Remodeling a minibinder against maltokinase

An aspartate stands out on the helical face of maltokinase covered by this 84-residue minibinder, a negative charge among valines, leucines, alanines and tyrosines. All structures and binding effects described here were computed, and none has been tested at the bench.

Target sequence: MPQPAVRDVAGMLRSFDYAGRSVDPRQPDWAVRCRAAYCSGYGEAAGRDPRTEPVLLRAYETDKAVYEVLYEARHRPEWLPVPMAAVRRLATADPAA

Starting binder: MEDEKEFFKNLIKRLKQLKIIKKDEIDIDEVIKLILFVIEIIAKIDFDREDKIEMLEYLVDAAEELDEEKSEKVKKKAEKLKNS

Modelled complex:
């Protein structure tokens, strides 16, 4: 059944952070807006906004961000700031909300 | 609950692998903050006490492998949760 949706959403959120590296610096919240819009659109289509499961969503995104840190450090060190920014964001968020 | 336990054990294994990255290539302070956040998540999930203790000990080990001095606050947080 569609319970993998939260895992897939986490992956898509990571894609927005990577795409945001090439976005105009005068739009510093582009990835923030894209992540919010994706979750809202997903909620309209699937009947439930994935942000209503914030513990699991954040846990899945954290796992992917840590994987990206390991990958970029080994293969593309100049890209390492992208997953590290996600680590910083995830580390400072309220896990209950 | 078994799926969540397995997920967090795998996450902890991935966190421990960060030790292979050179310290000048990774922001250790932010990784320590992330470990503290994972501890908060585990505390809020209704895991058995022994499973919580096991995961907390693995997280302390992960932090120590990254930076022994900065891991002290991870150790203190884990000890408070083990004793509560």
């Amino acid at each position: 059944m569609p319970q993998p949706a939260v895992r897939d959403v986490a992956g898509m959120l990571r894609s927005f952070d990577y795409a945001g590296r090439s976005v105009d610096p005068r739009q510093p919240d582009w990835a923030v807006r894209c992540r919010a819009a994706y979750c809202s659109g997903y909620g309209e289509a699937a009947g439930r906004d994935p942000r209503t499961e914030p513990v699991l969503l954040r846990a899945y995104e954290t796992d992917k961000a840590v994987y990206e840190v390991l990958y970029e450090a080994r293969h593309r060190p100049e890209w390492l700031p992208v997953p590290m920014a996600a680590v910083r964001r995830l580390a400072t968020a309220d896990p209950a909300a | 609950m078994e799926d969540e336990k397995e997920f967090f054990k795998n996450l902890i294994k991935r966190l421990k692998q960060l030790k292979i990255i050179k310290k000048d290539e990774i922001d250790i302070d932010e990784v320590i903050k992330l470990i503290l956040f994972v501890i908060e998540i585990i505390a809020k999930i209704d895991f058995d006490r022994e499973d919580k203790i096991e995961m907390l000990e693995y997280l302390v080990d992960a932090a120590e492998e990254l930076d022994e001095e900065k891991s002290e606050k991870v150790k203190k947080k884990a000890e408070k949760l083990k004793n509560s």

In round 1, with K44→Y in its second helix, the binder was predicted to hold the target more firmly. The lysine had only grazed target P95 and A96, the tyrosine found no consistent partner in this model, and binder R14 stopped packing against that aspartate, target D63. The contacts did not explain the gain, but the variant became the running best.

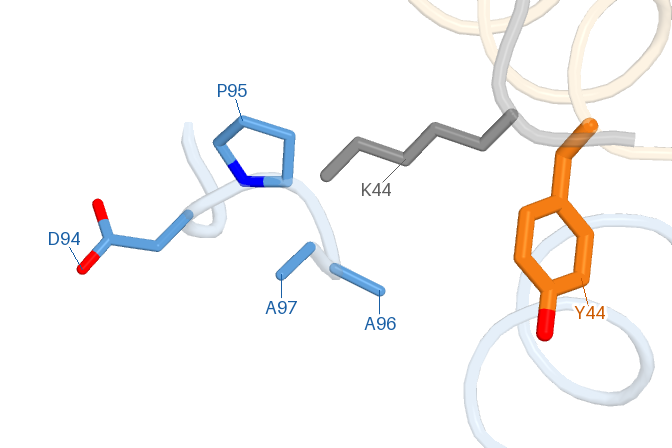
K44→Y near target P95 and A96, with the old side chain gray, the new one orange and target residues blue. Each close-up shows one of several predicted models, with close polar atoms joined by dashes; the text goes by what most predictions agree on, which may be fewer bonds.

With E6→K/F7→L/I41→M in round 2, the binder's predicted rank rose far above the running best, and all three replacements were kept. Binder position 6 stayed off the target, L7 inherited the phenylalanine's contacts with target A59, Y60 and D63, and M41 still covered target V55 and A59. Elsewhere, binder L11, R14 and F37 regained target T62, V66 and L90, respectively, while L34 left L90. The more flexible side chains may have fitted the same surface better, though no single replacement could be credited.

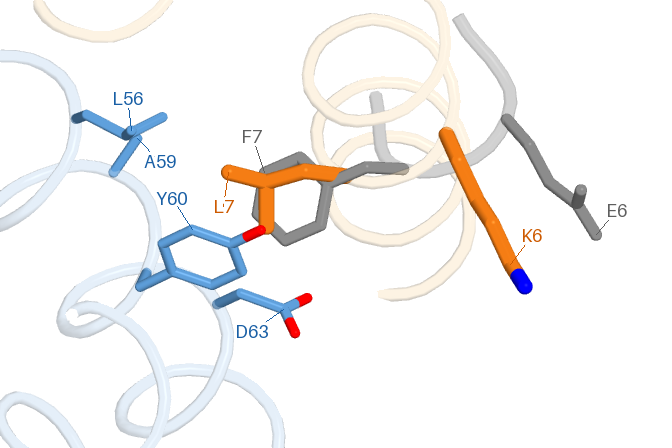
F7→L and E6→K, with target L56, A59, Y60 and D63.

Round 3, E4→M/F37→Y/Y44→G, left the modeled complex about as stable and was not adopted. Binder M4 lost a hydrogen bond to target Q3, Y37 kept target L90, A91 and P95, and G44 gave up target V55 and A96, which Y44 had by then reached. These peripheral losses apparently cost little, unless the replacements offset one another.

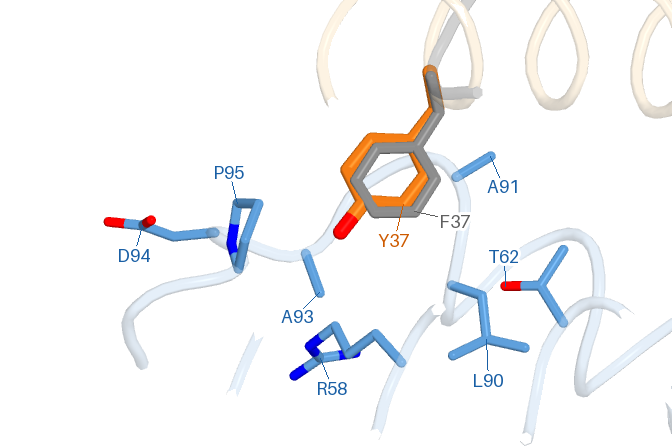
F37→Y beside target R58, L90, A91 and P95.

With L11→D/L15→I in round 4, the binder was expected to hold the target far less firmly, and it could not be placed with confidence. In its first helix, L11 had rested on target T62 and D63, and L15 on target V66. A carboxylate forced against D63 was a plausible cause, although the isoleucine may have contributed.

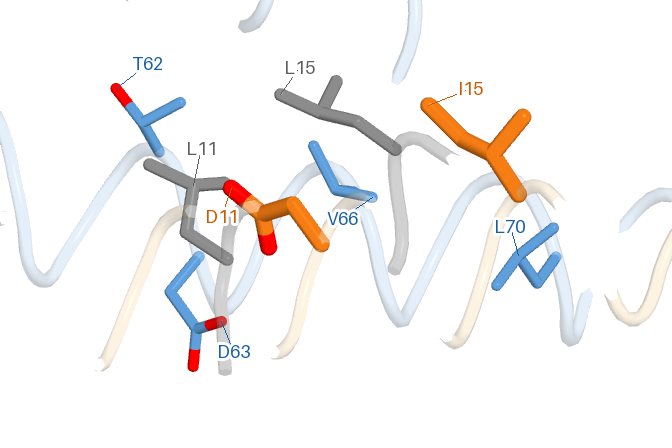
L11→D and L15→I, with target T62, D63, V66 and L70.

In round 5, L11→F/L15→F/L18→M put the binder far below the running best in predicted binding. Binder F11 added target A59, but F15 hardly reached target V66, M18 lost target L70, and binder F8 came off A59. The two rings were perhaps too bulky for helices lying this close together.

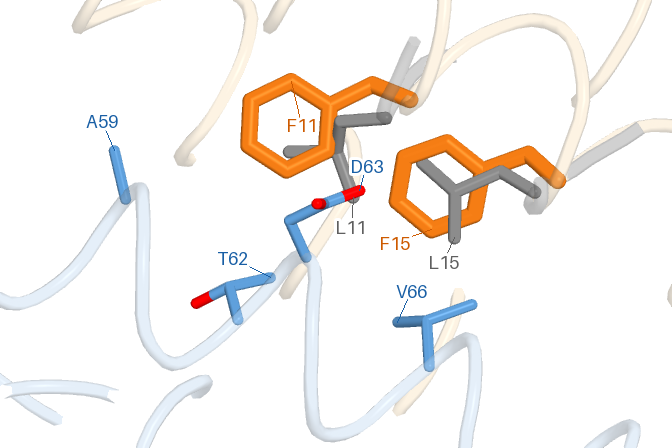
L11→F and L15→F, with target A59, T62, D63 and V66.

The computed outcome of R14→Y/I21→W/Y44→N in round 6 was a greatly destabilized complex, with no reliable binding geometry. Binder R14 had formed a salt bridge with target D63 while lying across V66 and Y67, and loop residue I21 had nestled against target V69, L70 and A73. Losing the charge pair or crowding the loop could each have hurt, as could removing the ring at binder position 44.

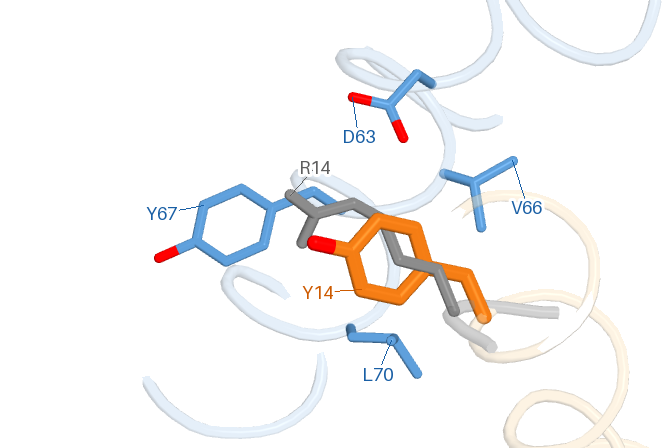
R14→Y, with target D63, V66, Y67 and L70.

With E25→Q in round 7, the binder was predicted to hold the target about as firmly. This loop glutamate had brushed target A73 and L80, and the glutamine made a hydrogen bond to the A73 backbone. Such a bond at the rim probably did little more than replace one to water, and E25 stayed.

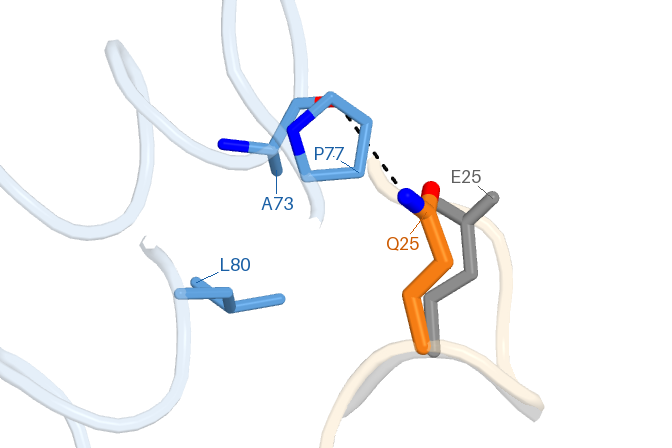
E25→Q near target A73, P77 and L80.

With E30→T/L34→P/F37→L in round 8, the binder likely ranked far below the running best. Along its second helix, T30 gained target M84 and a hydrogen bond to R88, but P34 lost target T62, and L37 lost target L90, A91 and T92. Proline was the natural suspect, since it removes a helical backbone hydrogen bond, but it was never tried alone.

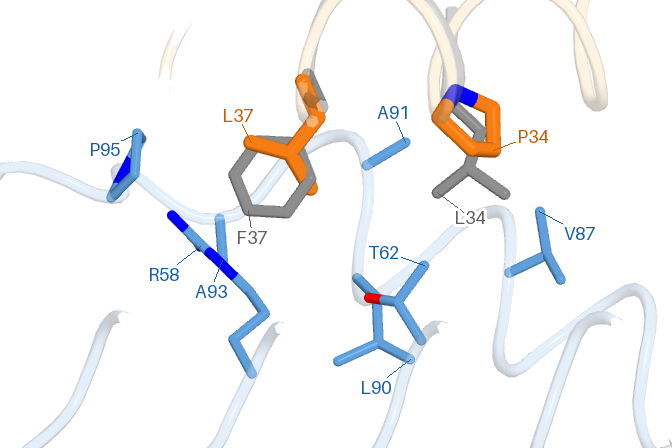
F37→L and L34→P, with target R58, T62, V87, L90 and A91.

Round 9, L11→S/I26→L, destabilized the modeled complex. Binder S11 traded packing against target T62 and D63 for a hydrogen bond to D63, while loop residue L26 only skimmed target M84, where the isoleucine had rested. The new polar contact apparently did not repay the lost packing.

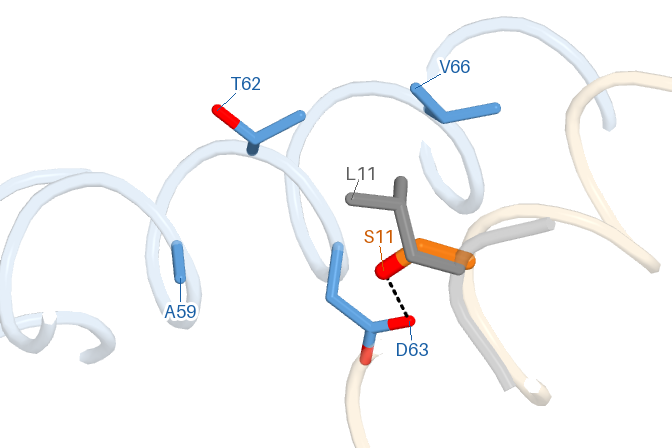
L11→S, with target A59, T62, D63 and V66.

With F8→L/L18→D in round 10, the predicted hold on the target was much weaker, and no convincing arrangement emerged. Binder F8 had touched target A59, and L18 had sat on target V66, V69 and L70. An aspartate on that nonpolar patch would probably have to shed water without gaining a partner.

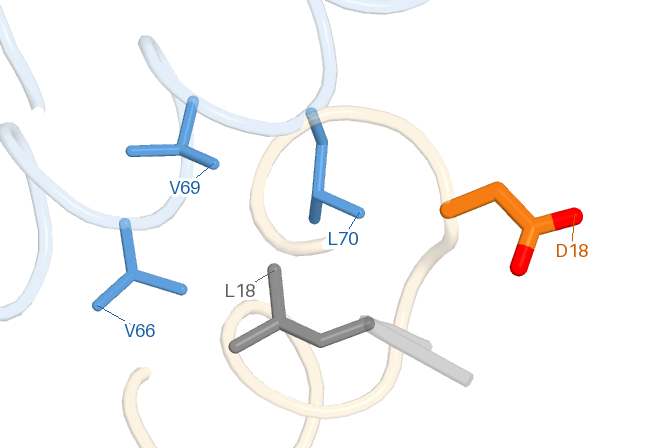
L18→D overlaid on the earlier design's pose, with target V66, V69 and L70.

In round 11, L18→E/F37→Q gave a binder expected to rank far below the running best, and its placement was uncertain. Glutamate, though longer than aspartate, would still bring charge to the target's V66 patch. Glutamine also removed the ring that had spanned target R58, L90 and A91, so the two effects could not be separated.

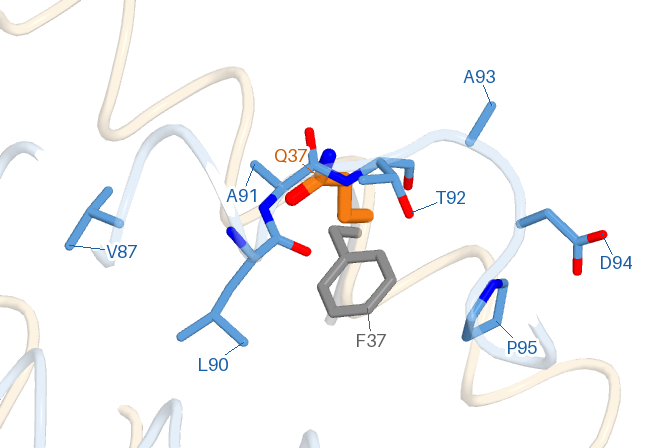
F37→Q overlaid on the earlier design's pose, with target L90, A91, T92 and P95.

The predicted outcome of L11→M/E25→V/I45→M in round 12 was essentially unchanged stability, and the running best stood. Binder M11 preserved the packing against target T62 and D63, suggesting that a flexible nonpolar chain could stand in for leucine. In the binder's loops, V25 remained marginal and M45 loosened the contact with target V55.

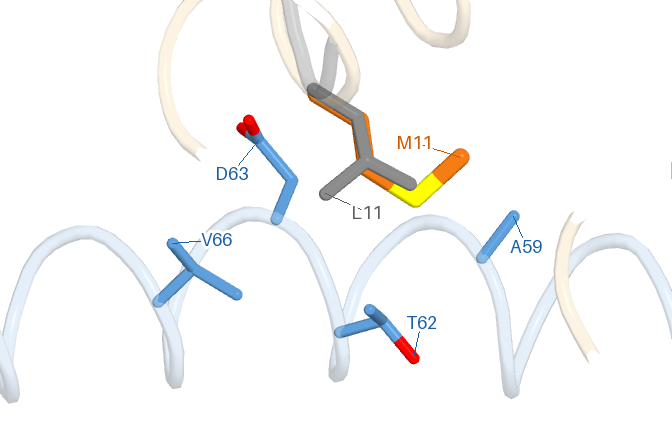
L11→M, with target A59, T62, D63 and V66.

With F8→S/L11→K in round 13, the binder was computed to hold the target far less firmly and had no dependable position on it. Lysine might seem a natural partner for target D63, but the pair of replacements removed hydrophobic cover from target A59 and T62. Any charge attraction evidently failed to compensate.

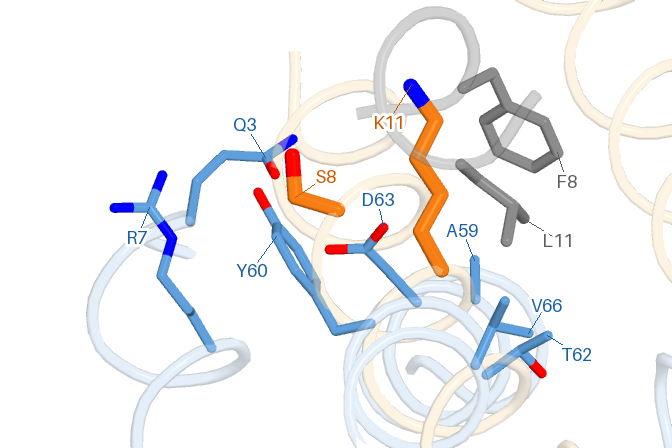
L11→K and F8→S overlaid on the earlier design's pose, with target A59, Y60, T62 and D63.

With L18→K in round 14, the binder likely ranked far below the running best. This replacement alone, removing the leucine from target V66, V69 and L70, left no trustworthy model of the complex. Alongside the acidic variants, it suggested that the patch disfavored charge of either sign.

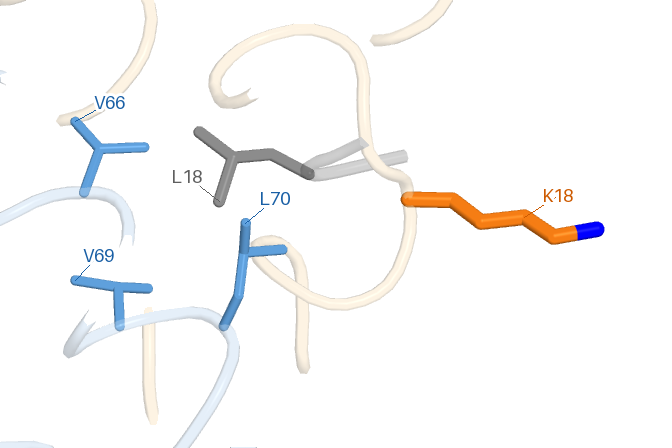
L18→K overlaid on the earlier design's pose, with target V66, V69 and L70.

Round 15, F37→L/M41→F, left the computed stability about the same and was not carried forward. Binder L37 retained only target R58, while F41 added R58 to target V55 and A59, and binder L34 recovered target L90. Either the neighbors compensated, or the broad contacts of F37 had been worth little.

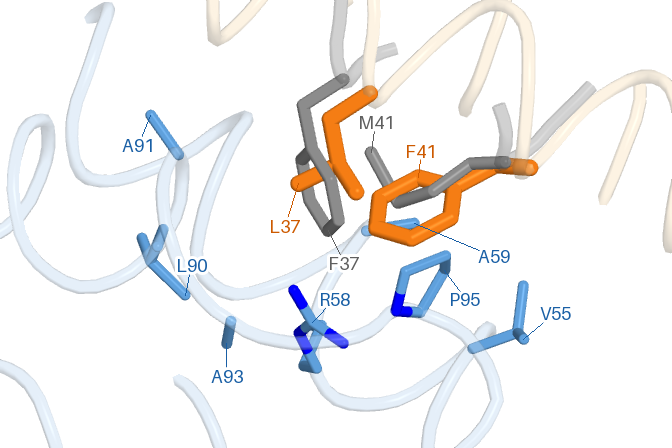
F37→L and M41→F, with target V55, R58, A59 and L90.

With N10→S/F37→G in round 16, the binder was predicted to hold the target more firmly, and both replacements were kept. Binder N10 had scarcely met target D63, whereas S10 formed a hydrogen bond to it. The backbone of binder L11 also bonded to D63, and binder R14 gained a bond to the D63 backbone and contact with target L70. G37 gave up the ring's packing and merely grazed target R58. Removing that bulk may have let the first helix settle around D63, though the serine could equally have been responsible.

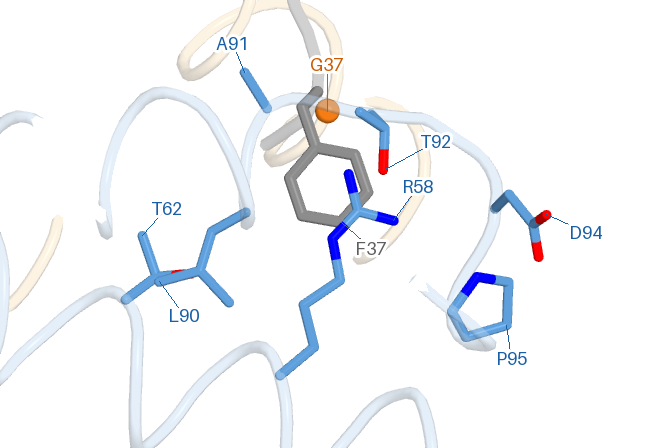
F37→G, with target R58, L90, A91, T92 and P95.

This was the best design overall, carrying E6→K/F7→L/N10→S/F37→G/I41→M/K44→Y. It ranked far above the start in predicted binding, with a confidently modeled interface.

Final binder: MEDEKKLFKSLIKRLKQLKIIKKDEIDIDEVIKLILGVIEMIAYIDFDREDKIEMLEYLVDAAEELDEEKSEKVKKKAEKLKNS

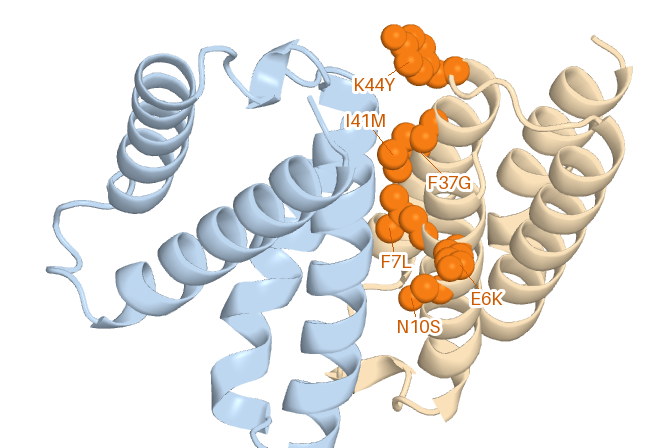
The final complex, with the target pale blue, the binder pale orange and side chains that differ from the start as orange spheres.

Against this target, the predictions favored an aliphatic stripe on the binder's first helix: L7, L11, L15 and L18, running from target A59 to L70 and extended by binder I21. The evidence was cleanest for L18, while position 11 appeared to accept methionine too. Target D63 was best met from beside the stripe, by the salt bridge from binder R14 and the hydrogen bond from S10. On the second helix, the favored design put L34 against target T62, V87, L90 and A91, and M41 and Y44 against target V55, with no need for a large side chain at position 37. The predictions argued against charge at binder position 18 and, from combined replacements only, against polar or charged residues at 11, rings at both 11 and 15, loss of R14, and proline at 34.